# Edits to a minibinder against a Kickxellaceae hydrolase

The target was oxidized purine nucleoside triphosphate hydrolase from Kickxellaceae.

Target sequence: MINTDARSIARHFEDAEHQAMPHQLFTLVFPMNTAKSHVLLGMKKRGFGCSKYEGLGGKVELDESIDEGAIRELNEESGLLATRFEKHGMLLFYYEDNPVAMEVHVYLVSDYMGDVVETDEMRPEWFGINELPFAQMWPDAARWWPHVLRSEKFVGRFWFKADKLTIAHEEFSSVESFSF

Starting binder sequence: RKQQILSRLNQLLAYAQDLGDQAHIAEAKSFIAQLEGIDAKDKKAFRRLLSKMSPFVKRVDIKKEAQDAREGQ

Predicted starting complex, target first:
């Protein structure tokens, strides 16, 4: 899926080359408890990223908005139904020898209904917000999660080597909104 | 799921009524009517409604928190 708003991150960094790249849209959702002391992650049980903890999310489908995709993926992977959520970050991932960028919209969920349930794909688990299991997560998480802890909305870009584990370069800035 | 969201919207309506906030009262009633008009099997329409509700939920929660702080003094 290509979205004109999807290319605004590269424009924010004034990078015409990367503005022209096609983007694949993804959501990444982090439910928090009422005290905002704990966050729900999922252990990937199968497929790409198996055995890693992640936020809850996935590809945005053609017939839904990005917000709708975030709500759907959270519900499919955890059973939770978001009623209050907010975009907190946007990330671009560039991989060597891949002409398509991953564009990830990061959400915090502060109000939701239902009980957490394990699915065939994902095992949800609560972690203290200062005790995320970064060694069992993709390496970018440790680089941008501090913005979440400081309540700073962010845009960021990561360049990964072909192994998808080595970060060659990264860029960040704080933002007040996601209207570029 | 429909029943749970209706319960939440009625709570927000009660908060708005308690605050005397006529705009938020109207918004809550509008969301309730939209929810009641959605076919229970139409998951896409339901998700679209939730997407539209999120900013409203935040605004009402912020006002209720501010009122509670004043009354706690």
């Amino acid at each position: 899926m290509i979205n004109t708003d999807a290319r605004s991150i590269a424009r924010h960094f004034e990078d015409a080359e990367h503005q022209a790249m096609p983007h694949q849209l993804f959501t990444l959702v982090f439910p928090m408890n009422t005290a905002k002391s704990h966050v729900l992650l999922g252990m990937k049980k199968r497929g790409f990223g198996c055995s890693k903890y992640e936020g809850l999310g996935g590809k945005v489908e053609l017939d839904e908005s990005i917000d709708e995709g975030a709500i759907r993926e959270l519900n499919e992977e955890s059973g939770l139904l978001a009623t209050r959520f907010e975009k907190h970050g946007m990330l671009l991932f560039y991989y060597e020898d891949n002409p398509v960028a991953m564009e990830v919209h990061v959400y915090l969920v502060s109000d939701y209904m239902g009980d957490v349930v394990e699915t065939d794909e994902m095992r949800p688990e609560w972690f203290g917000i200062n005790e995320l299991p970064f060694a069992q997560m993709w390496p970018d998480a440790a680089r941008w999660w501090p913005h979440v802890l400081r309540s700073e909305k962010f845009v960021g870009r990561f360049w990964f080597k072909a192994d998808k584990l080595t970060i060659a370069h990264e860029e960040f800035s704080s933002v007040e909104s996601f209207s570029f | 799921r429909k029943q749970q969201i209706l319960s939440r919207l009625n709570q927000l309506l009660a908060y708005a009524q308690d605050l005397g906030d006529q705009a938020h009262i109207a918004e809550a009633k509008s969301f309730i009517a939209q929810l009641e008009g959605i076919d229970a099997k139409d998951k896409k329409a339901f998700r679209r409604l939730l997407s539209k509700m999120s900013p409203f939920v935040k605004r009402v929660d912020i006002k209720k928190e501010a009122q509670d702080a004043r009354e706690g003094q």

All structures and binding effects here are model predictions, and experiments might show otherwise.

## Step 1: L50I

When introduced into the starting binder, the first parent, L50I was predicted to impair binding severely. In the parent, L50 on helix 3 lay against target I71 and L81, whereas the variant could not be placed reliably on the target. Isoleucine is similarly hydrophobic but branches closer to the backbone, so this patch may depend on the shape of leucine. The edit was dropped.

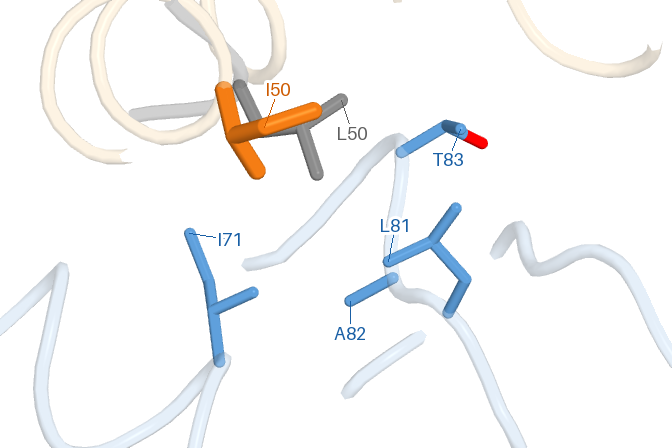
L50I overlaid on the parent's pose near target I71, L81, A82 and T83, with the old side chain gray, the new one orange and target residues blue. Dashes in these pictures mark polar contacts in a single prediction; a bond that most other predictions lack is treated as absent in the text.

## Step 2: S51H and S54W

With S51H and S54W, the modelled binder bound far less readily than the parent. Both helix 3 serines had made hydrogen bonds: S51 to target D67, and S54 to the backbone of target F85, against which it also rested. The variant had no dependable binding geometry. Large rings may not fit where the helix runs so close to the target, though neither edit could be blamed separately. Both serines stayed.

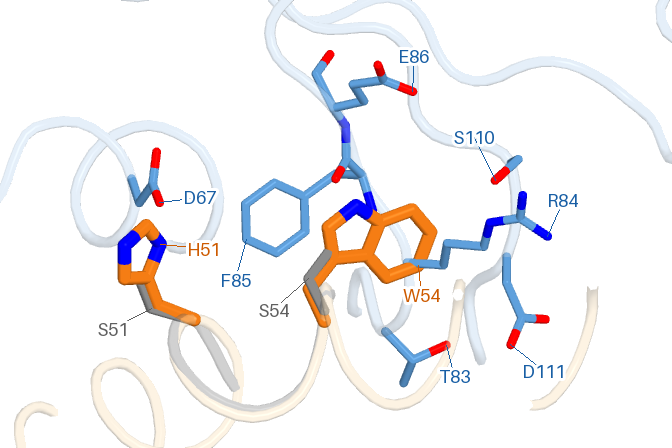
S51H and S54W overlaid on the parent's pose, with target residues including D67, R84, F85 and E86.

## Step 3: R1V and V57K

The predicted outcome for R1V with V57K, relative to the parent, was a large loss of binding. R1, in the binder's N-terminal loop, had contacted target L81, and V57 on helix 3 had leaned on target R84. The variant's placement was too uncertain to show new contacts. Valine might fall short of L81, or lysine might be repelled by R84, but the pairing left the cause open. Neither edit was kept.

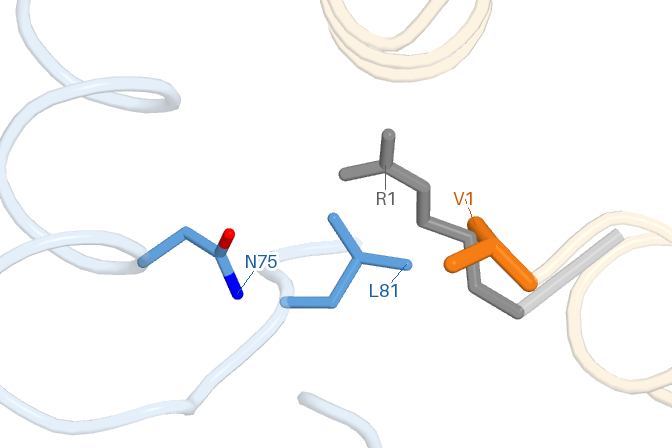
R1V overlaid on the parent's pose beside target N75 and L81.

## Step 4: F46L

For F46L, the model expected binding to fall sharply. The ring of F46, on helix 3, had rested on target L81, and with leucine there no convincing complex emerged. The smaller side chain may have covered the hydrophobic patch less well, or given less support to the binder's own fold. The parent was unchanged.

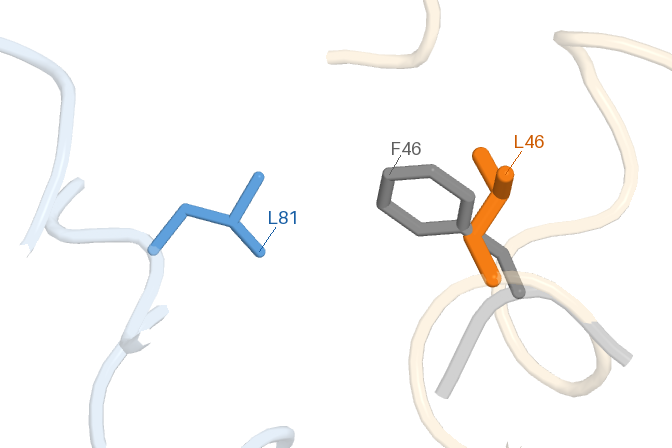
F46L overlaid on the parent's pose next to target L81.

## Step 5: I5V and R47Y

The variant carrying I5V and R47Y was predicted to bind much more tightly than the parent. On helix 3, R47 had lain against target E68 and R72, bringing its positive charge close to that of R72. Y47 instead lay along target I71, R72 and N75 and hydrogen-bonded to N75. On helix 1, V5 only grazed target L81, which I5 had contacted fully. Elsewhere, binder R48 gained a salt bridge to target E68, while binder S51 lost its hydrogen bond to target D67.

Replacing a repelled charge with a neutral ring that can both pack and hydrogen-bond is a plausible explanation, although neither edit was tested alone. The double variant became the parent.

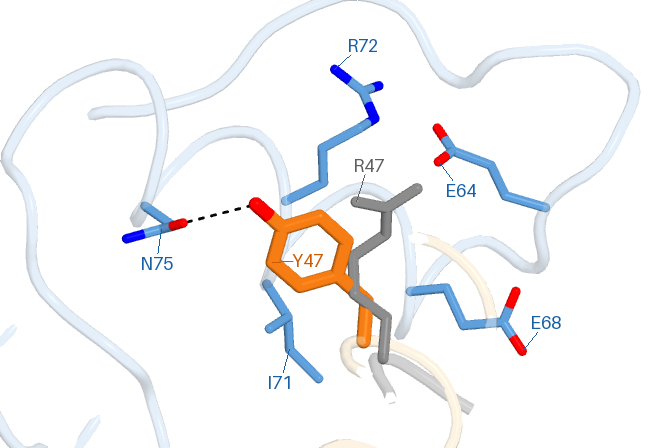
R47Y among target E64, E68, I71, R72 and N75.

## Step 6: L12K

When introduced into this parent, L12K had no clear effect on predicted binding. L12 on helix 1 had made no lasting contact with the target, and K12 only brushed target D111, without forming a salt bridge. Binder V5 gained contact with target M113, while binder K44 lost its packing against target D63. The new charge was perhaps too peripheral to matter, and the parent stayed as it was.

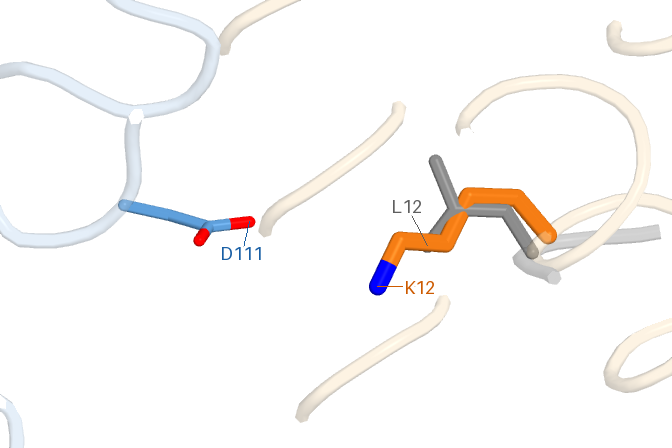
L12K and target D111.

## Step 7: S51E

With S51E, the binder was expected to bind less readily. S51 had only skimmed target D67, E68, I71 and F85. The longer glutamate hydrogen-bonded to target S65 but pressed its negative charge against D67 and E68. Binder K44 also lost its salt bridge to target D63, while binder R8 gained contact with target T83. Repulsion from this acidic stretch probably outweighed the added contacts. The edit was dropped.

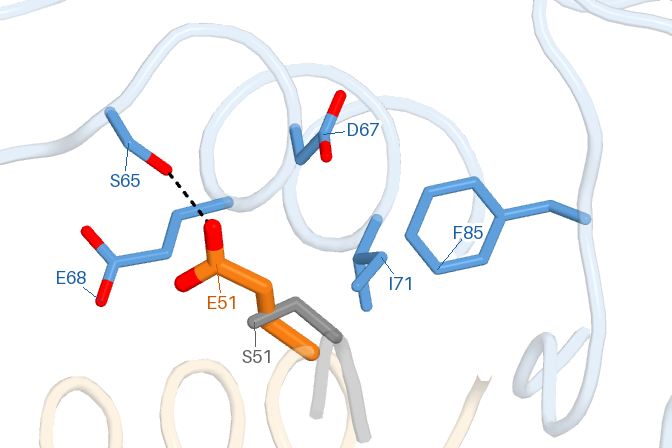
S51E with target S65, D67, E68, I71 and F85.

## Step 8: R1M

Against the parent, the computed binding outcome for R1M was a gain. Both the old and new side chains lay against target L81, and the only other change was that binder F46 lost its contact with that residue. The contacts alone therefore did not explain the result. A long, uncharged methionine may simply suit a leucine surface better than arginine does. R1M was carried forward.

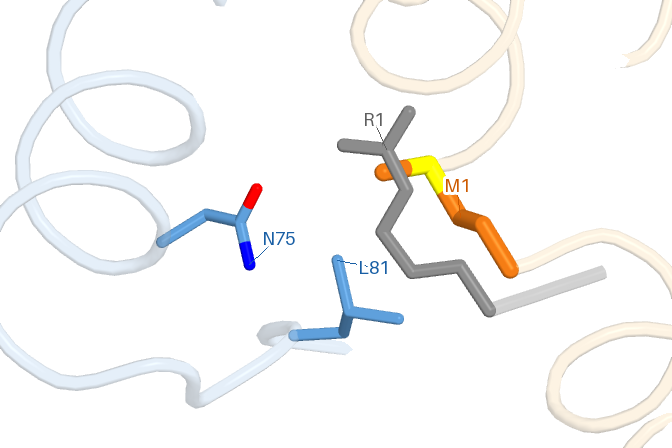
R1M beside target N75 and L81.

## Step 9: L12K and L35A

For L12K combined with L35A, the model expected binding to rise. K12 again made a glancing contact with target D111, where L12 had made no steady one. Position 35, on binder helix 2, had no lasting target contact as either leucine or alanine. Binder R8, however, gained a hydrogen bond to target T83.

Because L12K alone had been neutral in an earlier parent, L35A or the combination may have acted indirectly, perhaps by adjusting how the helices sat together. L35A was not tested alone. Both edits entered the parent.

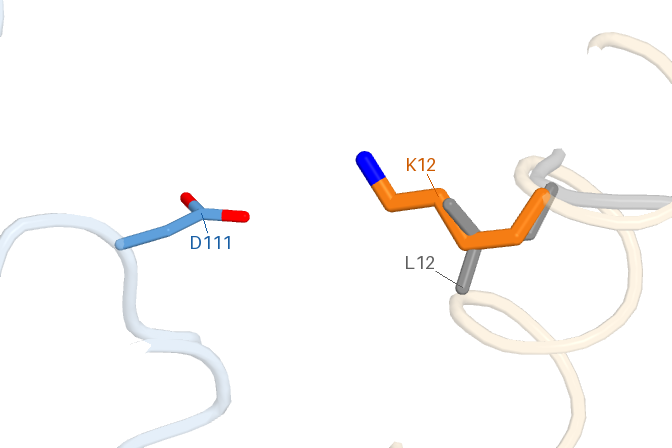
L12K, from the variant also carrying L35A, near target D111.

## Step 10: V5Y

The V5Y variant was predicted to bind less tightly than the parent. V5 had only just reached target M113, whereas Y5 settled against it. Binder R8 added a hydrogen bond to the backbone of target Y112, and binder Y47 and L50 picked up target L81 and A82, respectively. These added contacts did not account for the loss, though the bulky ring may have strained packing around helix 1. V5 was retained.

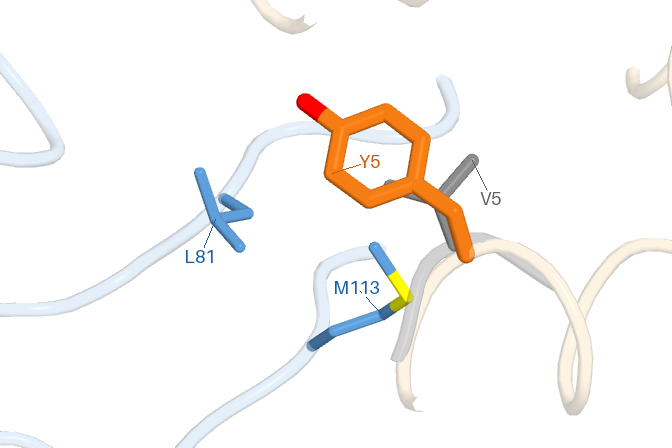
V5Y with target L81 and M113.

## Step 11: R48H

Introducing R48H left predicted binding about the same. R48 on helix 3 had lain against target E68 and formed a salt bridge with it. H48 kept the close contact and made a hydrogen bond instead, suggesting that E68 could be served by either kind of polar partner. The parent kept R48.

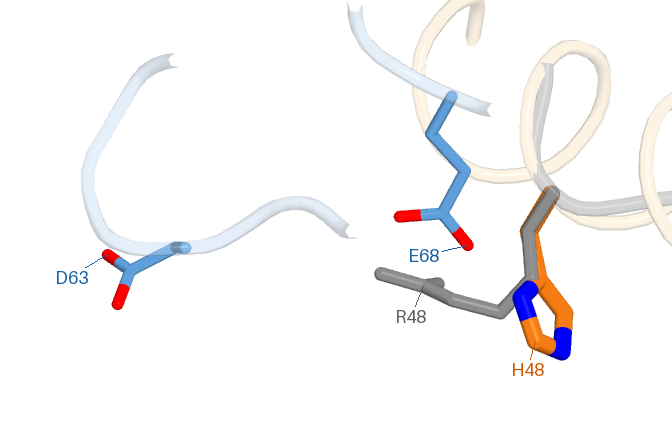
R48H near target D63 and E68.

## Step 12: M1Y and R8N

Carrying M1Y and R8N, the modelled binder bound the target less readily. Y1 kept methionine's contact with target L81 and also reached target N75, with which it formed a hydrogen bond. On helix 1, N8 still touched target T83 and M113 but lacked the hydrogen bond to T83 and the salt bridge to target D111 that R8 had made. Losing those polar links seemed the likelier cause, although a cost from M1Y could not be excluded. Both edits were dropped.

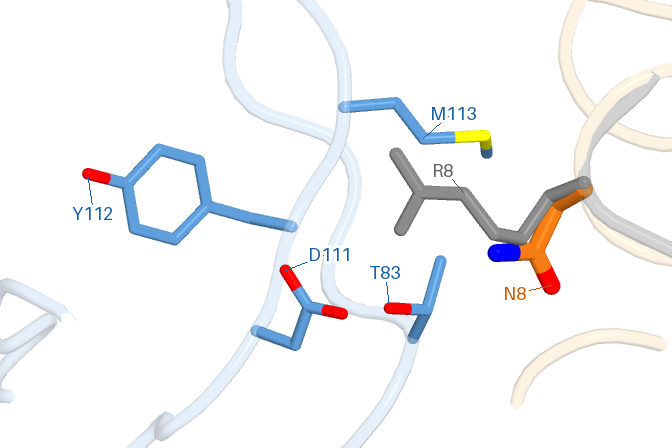
R8N with target T83, D111, Y112 and M113.

## Step 13: R48H and K58Q

Compared with the parent, the predicted binding outcome for R48H with K58Q was a wash. H48 again exchanged the salt bridge to target E68 for a hydrogen bond. Further along helix 3, Q58 stayed against target R84 but gave up the salt bridge between K58 and target E86. Since R48H alone had been neutral in this same parent, the charge at position 58 appeared to contribute little. Neither edit was adopted.

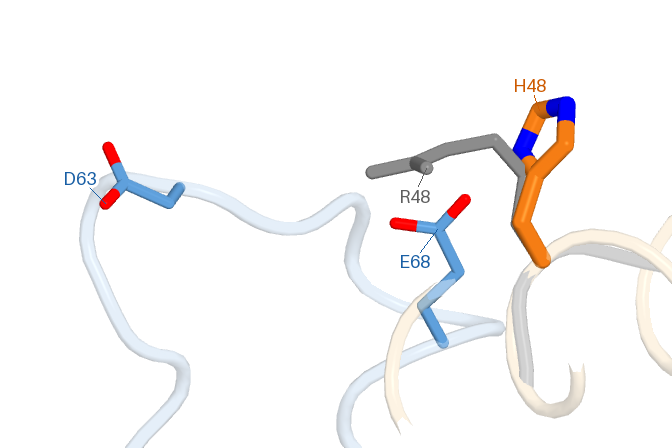
R48H, from the variant also carrying K58Q, beside target D63 and E68.

## Step 14: V57M

For V57M, the model expected binding to hold. In this parent V57 made only faint contact with target T83 and R84, and M57 merely grazed T83. The position seemed to lie at the rim of the interface, where a longer nonpolar side chain found nothing more to grip. V57 stayed.

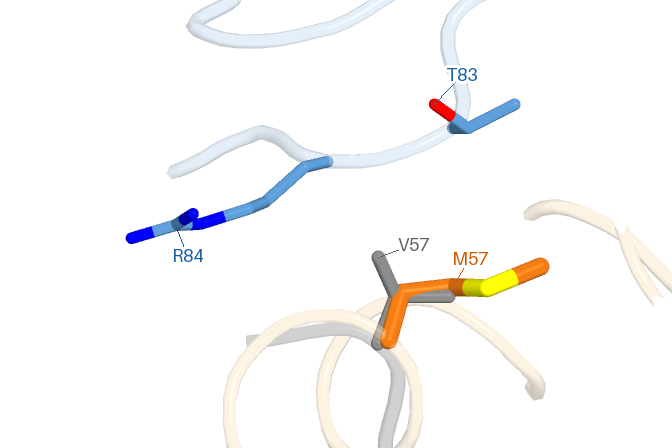
V57M next to target T83 and R84.

## Step 15: M1D

The M1D variant was computed to bind less tightly than the parent. M1 had rested on target L81, which D1 scarcely reached. A short, charged side chain is a poor partner for leucine, consistent with the inference from R1M that this position favored length and nonpolar character. The edit was dropped.

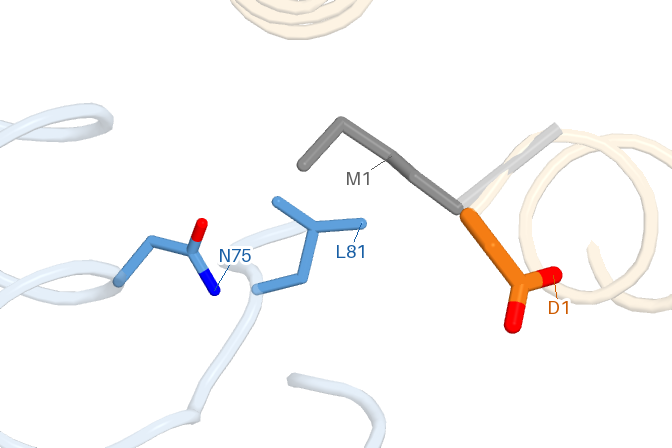
M1D beside target N75 and L81.

## The design with R1M, I5V, L12K, L35A and R47Y

The highest-ranked variant was the one from step 9. It was predicted to bind far better than the starting binder, and its interface was modelled with confidence.

Final binder sequence: MKQQVLSRLNQKLAYAQDLGDQAHIAEAKSFIAQAEGIDAKDKKAFYRLLSKMSPFVKRVDIKKEAQDAREGQ

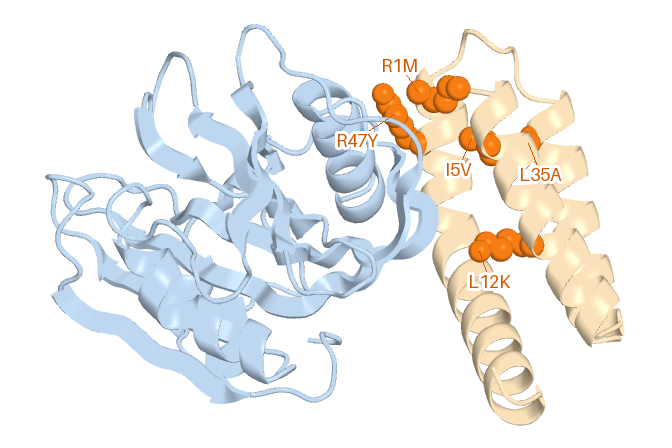
The whole final complex, with the target pale blue, the binder pale orange and side chains that differ from the start as orange spheres.

## What the predictions favored against this target

The predictions favored well-fitted nonpolar cover for target I71 and L81, supplied by leucine at binder position 50 and methionine at position 1. Phenylalanine was preferred to leucine at position 46 in the starting binder, although its direct contact later disappeared. At position 47 the best designs carried tyrosine, introduced together with V5, which spanned target I71, R72 and N75 without setting a positive charge against R72.

Polar contacts surrounded this patch. Binder R8 reached target T83 and D111, the small S54 hydrogen-bonded to the backbone of target F85, and D61 paired with target R84. Keeping these looked prudent, though R8 and S54 were edited only in pairs and D61 never was. Binder positions 48, 57 and 58 were more forgiving, accepting histidine, methionine and glutamine, respectively. K12 and A35 were favored together despite little direct contact.

The predictions argued against acidic residues at binder position 51, beside target D67 and E68, and at position 1, beside target L81. They also disfavored isoleucine at position 50, tyrosine at position 5, and large rings at positions 51 and 54 together. Matching the target's local shape and charge appeared to matter more than adding contacts.